Target: two-component system response regulator from Nocardioides (possibly one domain of it): MRAPVLLVGYDAAGVRRTRDDFISGGLTNPVLACEDGHEAVAYVLGRAPYAERADHPLPVVLVTALRLPLGSAEEVLRVLRADAGLRRLPVVVTGGDPGDEEIAALHRHGATYLSGHVAARALLDVVRGLNLPWALERPESEG
Starting design, a minibinder and the first parent sequence: MSEEEERAFRDRVKRILENLKKEDPSLRIVEERKIADDHLMFILADDKGIEYLFQFKNKNGSFDSFIFNLNQ

In silico complex, binder last:
Amino acid sequence: MRAPVLLVGYDAAGVRRTRDDFISGGLTNPVLACEDGHEAVAYVLGRAPYAERADHPLPVVLVTALRLPLGSAEEVLRVLRADAGLRRLPVVVTGGDPGDEEIAALHRHGATYLSGHVAARALLDVVRGLNLPWALERPESEG
Amino acid sequence: MSEEEERAFRDRVKRILENLKKEDPSLRIVEERKIADDHLMFILADDKGIEYLFQFKNKNGSFDSFIFNLNQ
């Protein structure tokens, strides 16, 4: 089974739209959903009811609404970035109409921010983009 | 994209970078590139030599802000 995309704080329509988008794009990754930040933390840490990792594989990317009914995107990020096995997990935060200081805070936790609906192709680019930045030409260190 | 929209986009990017520098004053811009009117790229470095690639995109009111750690 391919590693899932984990959606956090999306309603049923948002989850369905994401699954439909994957089908249209020919993508086979499962799309899993958590209702809030507390459930997401339980999932990624493997706490009950997610204690069996074979049944609850770690996601390839976690996509969370900025505003969550319980917990927060920043709380989820702090948990992930503090754990040696999870700290490189790509995180995308969506919606919520953040101020510039909020976006900066997300960046301090190593998360990408997307303001609208996130197409499956954009998520793949984020995941693959963990390898793209070094493809850009960089100034020589000698100057 | 109108000139007013482009200016608002650039001003927002400047504010985000200023907020990052408030929290870590060692950050400095190593490279700045305008990819398109609606797409800016920056490489910032901290005092430990860690470099971060930021990309900011603004399409029809959708503001996207990407970060990649280049040393990971």
């Amino acid at each position: 089974m391919r590693a899932p995309v984990l959606l956090v704080g999306y309603d049923a329509a948002g989850v369905r739209r994401t699954r439909d988008d994957f089908i249209s794009g020919g993508l086979t990754n499962p799309v899993l959903a958590c209702e809030d930040g507390h459930e997401a933390v339980a999932y990624v840490l493997g706490r009950a009811p997610y204690a069996e990792r074979a049944d609850h594989p770690l996601p390839v990317v976690l996509v969370t609404a900025l505003r969550l009914p319980l917990g927060s995107a920043e709380e989820v990020l702090r948990v992930l970035r503090a754990d040696a096995g999870l700290r490189r997990l790509p995180v995308v935060v969506t919606g919520g109409d953040p101020g510039d200081e909020e976006i900066a805070a997300l960046h301090r936790h190593g998360a990408t921010y997307l303001s609208g609906h996130v197409a499956a192709r954009a998520l793949l680019d984020v995941v693959r983009g963990l390898n793209l930045p070094w493809a850009l030409e960089r100034p020589e260190s000698e100057g | 994209m109108s000139e007013e929209e482009e200016r608002a986009f650039r001003d927002r990017v400047k504010r985000i970078l200023e907020n990052l520098k408030k929290e870590d004053p060692s950050l400095r811009i190593v490279e700045e590139r305008k990819i398109a009117d609606d797409h800016l790229m920056f490489i910032l470095a901290d005092d430990k030599g860690i470099e971060y690639l930021f990309q900011f995109k603004n399409k029809n009111g959708s503001f996207d802000s990407f970060i990649f750690n280049l040393n990971q």

The structures here are computed models, and every effect on binding is an estimate drawn from them that no experiment has yet tested.

## Candidate 1: Glu31 and Phe63

Up, down, or flat: predicted binding after Glu31 to Met together with Phe63 to Tyr?

Result: Down, and by a large margin in the prediction. The parent sequence stays as it was.

In the parent, the binder's Phe63, on strand 4, rests against the target's Ile103 and pairs backbone to backbone with the target's Ser115. Glu31, on strand 1, only grazes the target's Pro139. With both mutations the model finds no dependable placement for the binder, so no new contacts can be read. A likely factor is the hydroxyl that Tyr brings towards greasy Ile103, but the two mutations are not separated.

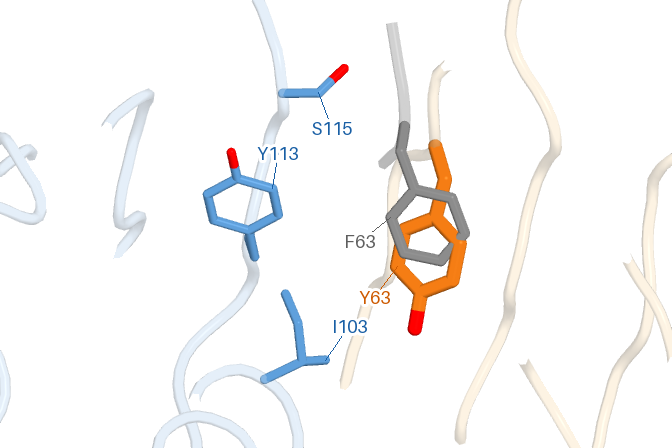
Close-up of Phe63 to Tyr, with the old side chain in gray, the new one in orange and the target's Ile103, Tyr113 and Ser115 in blue. These views use one predicted model apiece and draw its polar contacts as dashes; the text counts only contacts that most of the models share.

## Candidate 2: Glu51 and Phe68

Could Glu51 to Asp plus Phe68 to Leu give the binder a tighter hold on the target?

Result: No, a much looser hold is predicted. The parent sequence is unchanged.

The binder's Phe68, on strand 4, sits against the target's Gly129. Leu68 shifts to the neighboring Leu130 instead. Glu51, on strand 3, has a faint contact with the target's Arg138, which Asp51 does not keep. The binder's Gln72 also loses its hydrogen bond to the target's Arg88. The shift suggests that Leu does not settle against Gly129 as Phe does, though either mutation could be behind the drop.

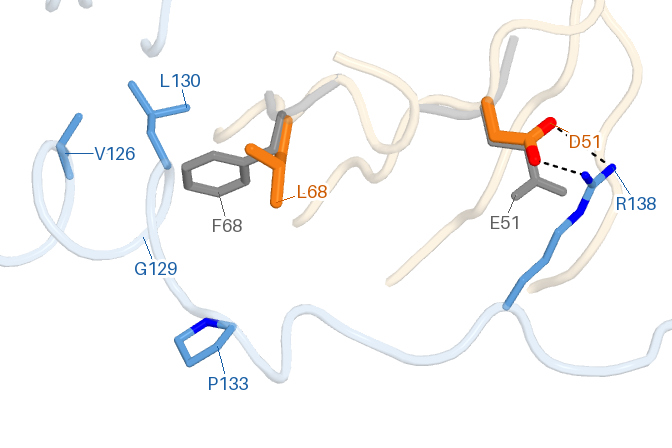
Close-up of Phe68 to Leu and Glu51 to Asp, with the target's Val126, Gly129, Leu130, Pro133 and Arg138.

## Candidate 3: Leu20 and Leu70

Tell me if Leu20 to Gln, made with Leu70 to Glu, compromises binding.

Result: Yes, the prediction is that binding is compromised, plainly though not drastically. The parent sequence carries on unaltered.

The binder's Leu20, on helix 1, lies against the target's Ala104. Gln20 stays there and adds a side-chain hydrogen bond to Ala104's backbone. Leu70, in the end loop, has no lasting contact, while Glu70 comes only lightly near the target's Asn131. Elsewhere, the binder's Phe56 gains contact with the target's His107, but Phe68 loses Gly129 and Gln72 loses its bond to Arg88. Polar Gln may suit the small, nonpolar Ala104 less well than Leu does; the pairing leaves that unproven.

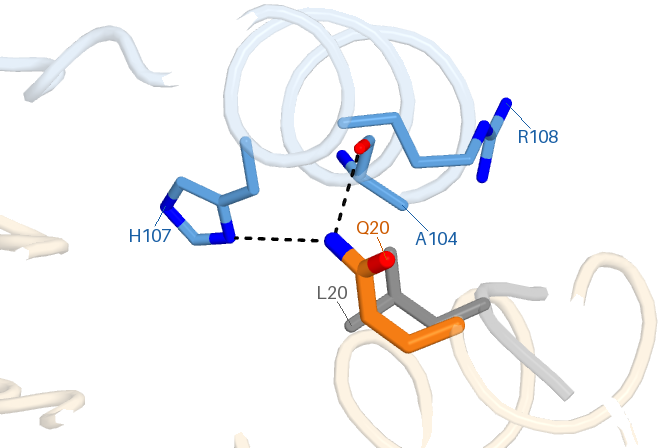
Close-up of Leu20 to Gln, with the target's Ala104, His107 and Arg108.

## Candidate 4: Arg15 and Gln72

Up, down, or flat: predicted binding after Arg15 to Ala and Gln72 to Glu?

Result: Flat. The model rates it about level with the parent sequence, which is kept.

The binder's Arg15, on helix 1, forms a salt bridge with the target's Asp100. Ala15 still touches Asp100 but has no charge to offer. In the end loop, Gln72 trades its hydrogen bond to the target's Arg88 for a glancing contact as Glu72. The binder's Arg12 also bridges Asp100, which may be why losing Arg15's charge costs so little here.

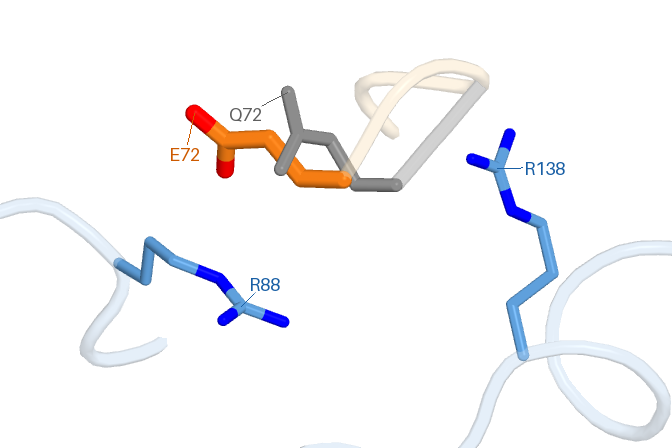
Close-up of Gln72 to Glu, with the target's Arg88 and Arg138.

## Candidate 5: Leu53 and Asp64

Could Leu53 to Ile with Asp64 to Asn give the binder a tighter hold on the target?

Result: No, the predicted hold is far looser. Neither mutation is carried forward.

The binder's Asp64, on strand 4, touches the target's Leu114 and hydrogen-bonds through its side chain to the backbone of Ser115. Asn64 keeps both contacts. Leu53, on strand 3, leans on the target's Pro133, whereas Ile53 has only a slight contact with Ala135. Gln72's bond to Arg88 also goes. The changed shape of the side chain at 53 may matter, but these contacts seem too modest to account for so large a fall.

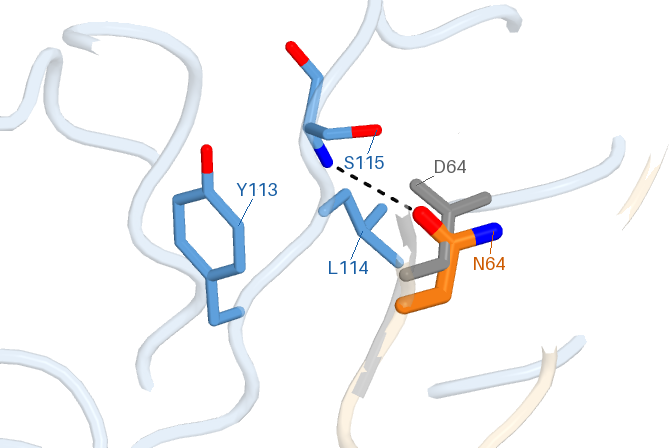
Close-up of Asp64 to Asn, with the target's Tyr113, Leu114 and Ser115.

## Candidate 6: Leu70

Tell me if Leu70 to Ser compromises binding.

Result: Yes, binding is badly compromised in the prediction. The parent sequence keeps Leu70.

This mutation is alone, so the drop belongs to it. Yet the binder's Leu70, in the end loop, makes no steady contact with the target, and neither does Ser70. The contacts do not explain the result. A small polar side chain replaces a larger greasy one, but what Leu70 contributes remains open.

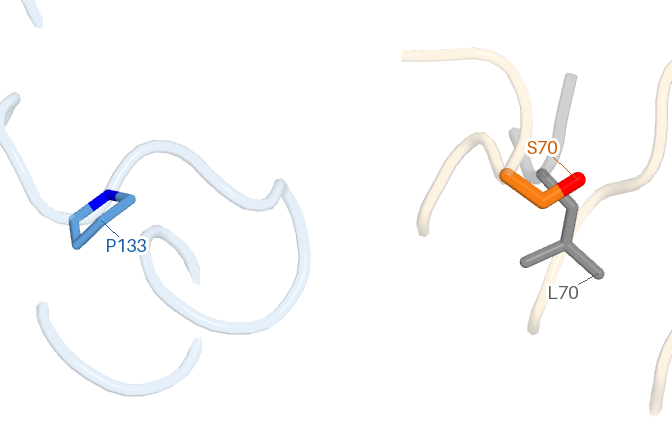
Close-up of Leu70 to Ser, with the target's Pro133.

## Candidate 7: Phe66 and Phe68

Up, down, or flat: predicted binding after Phe66 to Tyr and Phe68 to Gln?

Result: Up. The prediction is plainly better, and both mutations enter the parent sequence.

The binder's Phe66, on strand 4, lies against the target's Thr112, Leu114 and Val126, and Tyr66 touches the same three. Further along the strand, Phe68's contact with the target's Gly129 thins to a light touch as Gln68. Gln72 loses its hydrogen bond to Arg88. Tyr keeps the aromatic ring, which probably explains why the contacts at 66 survive. Nothing in the contacts accounts for the gain itself, and the pair shares the credit.

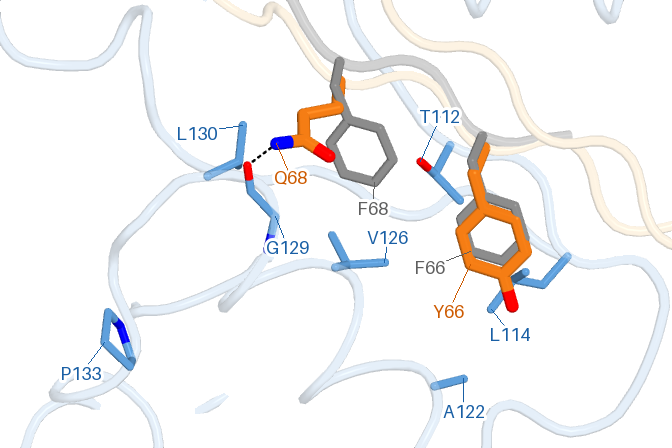
Close-up of Phe66 to Tyr and Phe68 to Gln, with the target's Thr112, Leu114, Ala122, Val126, Gly129, Leu130 and Pro133.

## Candidate 8: Arg12 and Tyr66

Could Arg12 to Trp combined with Tyr66 to His give the binder a tighter hold on the target?

Result: No, a far looser hold is predicted. The parent sequence retains Arg12 and Tyr66.

The binder's Arg12, on helix 1, bridges the target's Asp100 and hydrogen-bonds to the backbone of Pro98. Tyr66 covers the target's Thr112, Leu114 and Val126. The model cannot place the double mutant reliably, so its contacts are unknown. Trp carries no positive charge to answer Asp100, a plausible part of the loss, though His66 may share the blame.

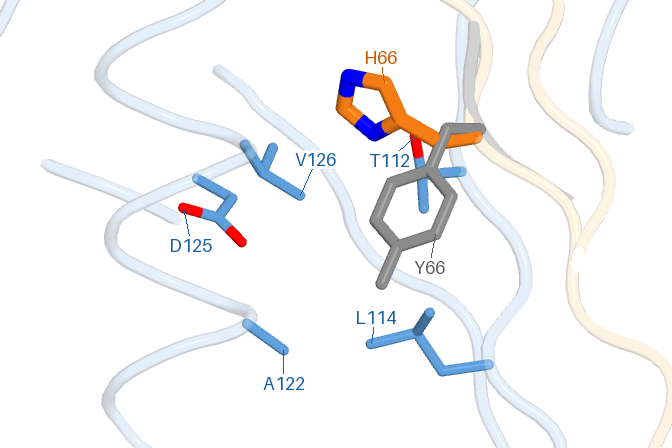
Close-up of Tyr66 to His, laid onto the earlier design's pose, with the target's Thr112, Leu114, Ala122, Asp125 and Val126.

## Candidate 9: Ser65

Tell me if Ser65 to Pro compromises binding.

Result: Yes, severely, according to the prediction. Ser65 stays in the parent sequence.

The binder's Ser65, on strand 4, hydrogen-bonds to the target's His107 and pairs backbone to backbone with the target's Tyr113. With Pro65, the model offers no trustworthy pose. Proline has no hydroxyl and generally fits poorly into paired strands, which is the likely reason this single mutation does such damage.

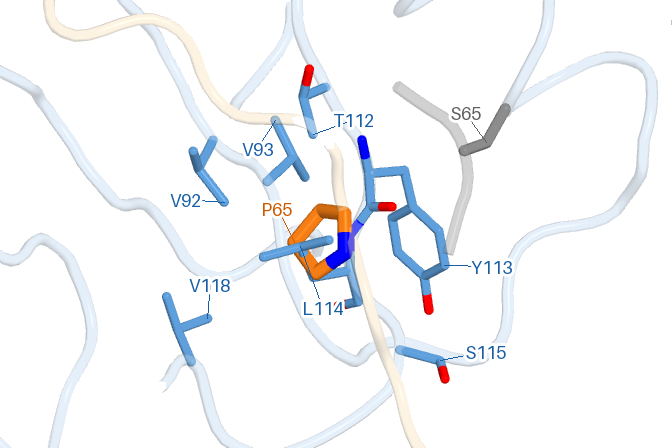
Close-up of Ser65 to Pro, laid onto the earlier design's pose, with the target's Val92, Val93, Thr112, Tyr113, Leu114, Ser115 and Val118.

## Candidate 10: Ile16

Up, down, or flat: predicted binding after Ile16 to Asn?

Result: Down, with a large predicted loss. The parent sequence holds on to Ile16.

The binder's Ile16, on helix 1, nestles against the target's Asp100, Ile103 and Ala104. Asn16 makes a hydrogen bond to Asp100 but gives up Ile103 and Ala104. The binder's Glu23 even gains a salt bridge with the target's Arg108. These polar gains do not rescue the prediction, probably because the nonpolar patch at Ile103 and Ala104 calls for a greasy partner.

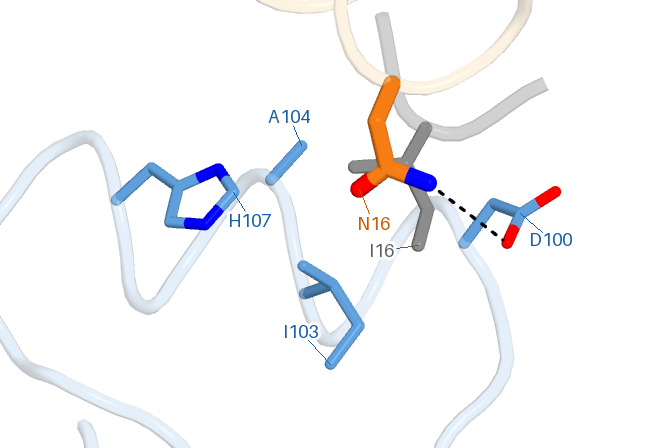
Close-up of Ile16 to Asn, with the target's Asp100, Ile103, Ala104 and His107.

## Candidate 11: Leu20 and Gln68

Could Leu20 to Val along with Gln68 to His give the binder a tighter hold on the target?

Result: No, the predicted hold is looser, by a plain margin. The parent sequence does not change.

On helix 1, the binder's Val20 still reaches the target's Ala104, as Leu20 does, but nearby Ile16 loses its own contact with Ala104. On strand 4, His68 gains a fuller contact with the target's Gly129 and a side-chain hydrogen bond to its backbone. Val is smaller than Leu, so looser packing around Ala104 may outweigh the gain at 68, but the mutations are not tested apart.

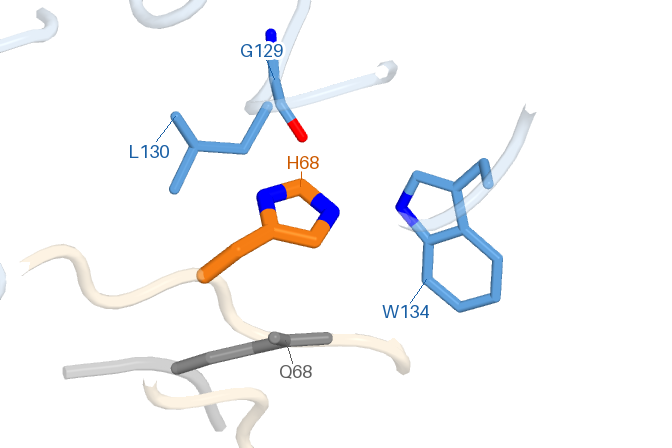
Close-up of Gln68 to His, with the target's Gly129, Leu130 and Trp134.

## Candidate 12: Arg12

Tell me if Arg12 to Glu compromises binding.

Result: Yes, the model predicts a heavy loss. Arg12 remains in the parent sequence.

The binder's Arg12 holds the target's Asp100 by a salt bridge and the backbone of Pro98 by a hydrogen bond. Glu12 leaves the model without a believable pose. Since this mutation stands alone, the loss is its own. The likely reason is charge: a negative side chain now faces negative Asp100.

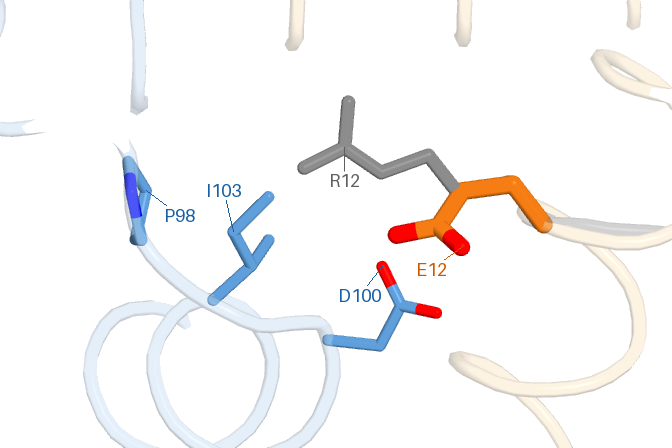
Close-up of Arg12 to Glu, laid onto the earlier design's pose, with the target's Pro98, Asp100 and Ile103.

## Candidate 13: Asn19 and Asp64

Up, down, or flat: predicted binding after Asn19 to Asp and Asp64 to Glu?

Result: Down, far below the parent sequence in the prediction, so neither mutation is kept.

The binder's Asn19, on helix 1, rests against the target's Glu101. Asp19 adds a side-chain hydrogen bond to Glu101's backbone, but also brings like charges close together. On strand 4, Glu64 keeps the target's Leu114 and loses Asp64's bond to the backbone of Ser115. The binder's Phe63 gains contact with Tyr113, while Ile67 loses its backbone hydrogen bond to Thr112. Charge repulsion at Glu101 probably contributes, but its share is unknown.

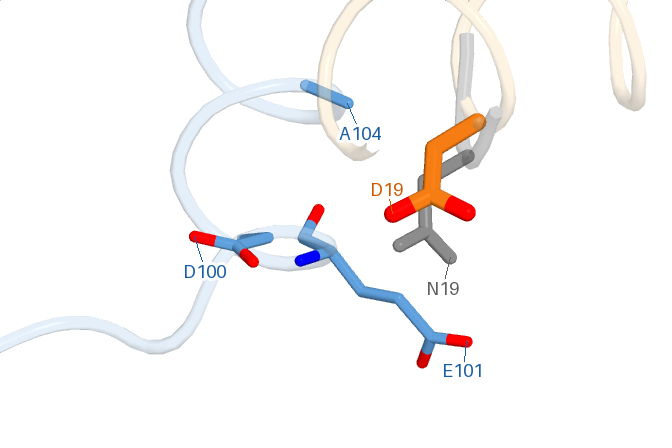
Close-up of Asn19 to Asp, with the target's Asp100, Glu101 and Ala104.

## Candidate 14: Phe63 and Tyr66

Could Phe63 to His with Tyr66 to Phe give the binder a tighter hold on the target?

Result: No, the hold is predicted to be much looser. The parent sequence keeps Phe63 and Tyr66.

The binder's Phe63 sits against the target's Ile103 and pairs with Ser115; Tyr66 covers Thr112, Leu114 and Val126. The mutant has no pose solid enough to compare. Phe66 is simply the residue of the starting design, which did have a clear pose, so the more polar His63 is the likelier culprit, though not a proven one.

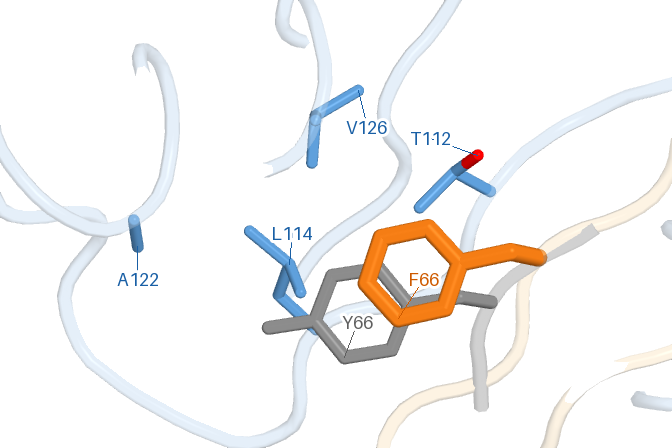
Close-up of Tyr66 to Phe, with the target's Thr112, Leu114, Ala122 and Val126.

## Candidate 15: Glu23 and Phe63

Tell me if Glu23 to Arg, paired with Phe63 to Gln, compromises binding.

Result: Yes, predicted binding is strongly compromised. Both parent residues stay.

The binder's Glu23, on helix 1, touches the target's Arg108, and Phe63 holds its place by Ile103 and Ser115. Once more the model yields no reliable arrangement. Arg23 would set positive charge near positive Arg108, and Gln63 would swap an aromatic ring for a polar chain beside Ile103. Either may hurt, and the result cannot say which.

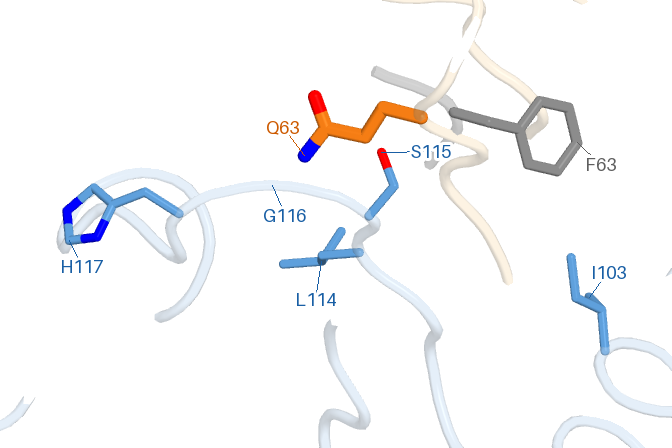
Close-up of Phe63 to Gln, laid onto the earlier design's pose, with the target's Ile103, Leu114, Ser115, Gly116 and His117.

## Candidate 16: Glu23 and Ile67

Up, down, or flat: predicted binding after Glu23 to Asp and Ile67 to Ala?

Result: Down, a plain loss in the prediction. The parent sequence is retained.

The binder's Asp23 keeps contact with the target's Arg108 and gains a salt bridge to it. On strand 4, Ile67 touches the target's His107, Gly110 and Ala111; Ala67 keeps the first two but loses Ala111. Its backbone hydrogen bond to Thr112 survives. The smaller Ala probably covers the target less well, at a cost the new salt bridge does not repay.

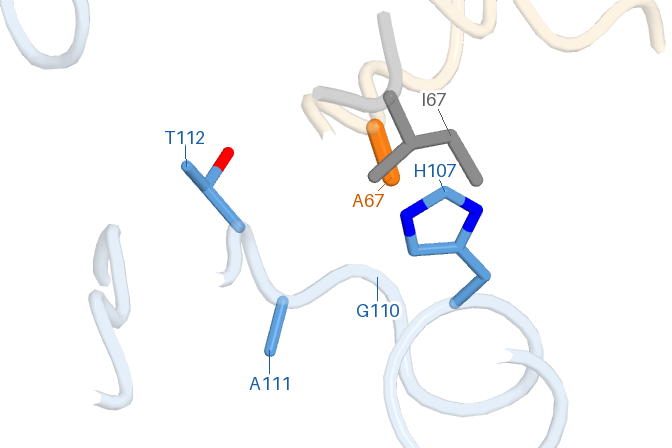
Close-up of Ile67 to Ala, with the target's His107, Gly110, Ala111 and Thr112.

## Candidate 17: Glu23

Could Glu23 to His give the binder a tighter hold on the target?

Result: Yes, a plainly tighter hold is predicted. His23 joins Tyr66 and Gln68 in the parent sequence.

On helix 1, the binder's Glu23 touches the target's Arg108 without a hydrogen bond. His23 keeps the contact and adds one. The binder's Asn19 also gains a hydrogen bond to Arg108, while Gln72 loses its remaining contact with Arg88. The added polar pairing at Arg108 likely helps, and as a lone mutation His23 earns the credit.

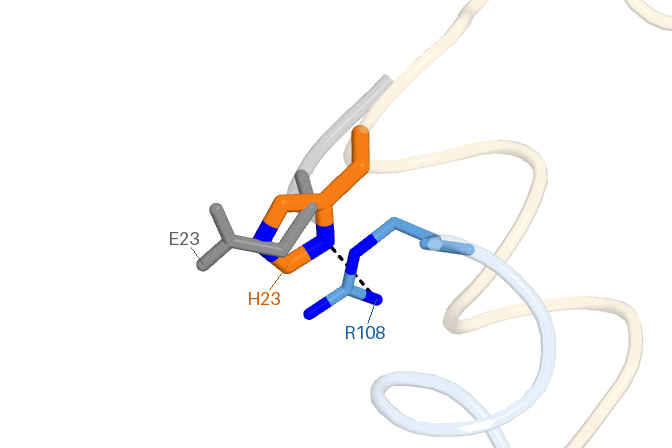
Close-up of Glu23 to His, with the target's Arg108.

## The final design

The last parent sequence is the best overall, predicted to bind far better than the starting design. It carries Glu23 to His, Phe66 to Tyr and Phe68 to Gln: MSEEEERAFRDRVKRILENLKKHDPSLRIVEERKIADDHLMFILADDKGIEYLFQFKNKNGSFDSYIQNLNQ

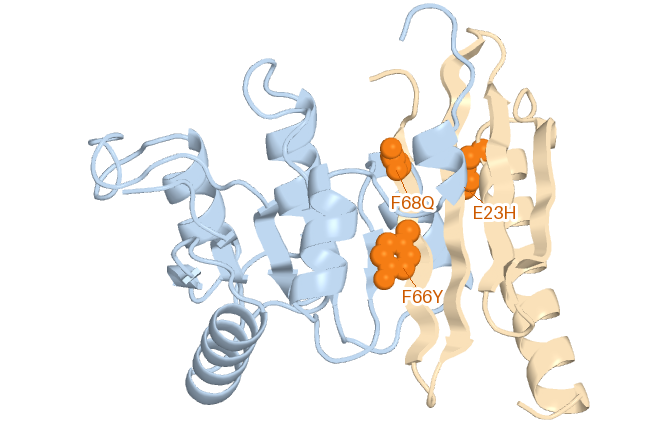
The whole final complex, with the target in pale blue, the binder in pale orange and the side chains that differ from the starting design as orange spheres.

## What this target wants from a binder

The predictions favor two surfaces working together: helix 1 and strand 4 of the binder.

On helix 1, position 12 wants a positive side chain for the target's Asp100, and Glu there is clearly disfavored. Position 15 seems more forgiving. Position 16 wants a greasy side chain against Ile103 and Ala104, not polar Asn. Leu is the best choice seen at 20, although its replacements never came alone. At 23, His suits Arg108; Asp and Arg fared worse, each with a second mutation. A negative charge at 19, near Glu101, looks risky.

On strand 4, Phe63 appears important: Tyr, His and Gln all accompany large losses, though always with a partner mutation. Ser65 should stay, and proline should be avoided. Position 66 favors an aromatic ring, with Tyr in the best design. Bulky Ile looks preferable to Ala at 67, and Gln serves well at 68 beside Gly129. Asp64 is best left alone, since both of its replacements came with heavy losses that may not be its own.

Finally, Leu70 is worth keeping even without a visible contact, because changing it to Ser alone is predicted to be costly for reasons the model does not show.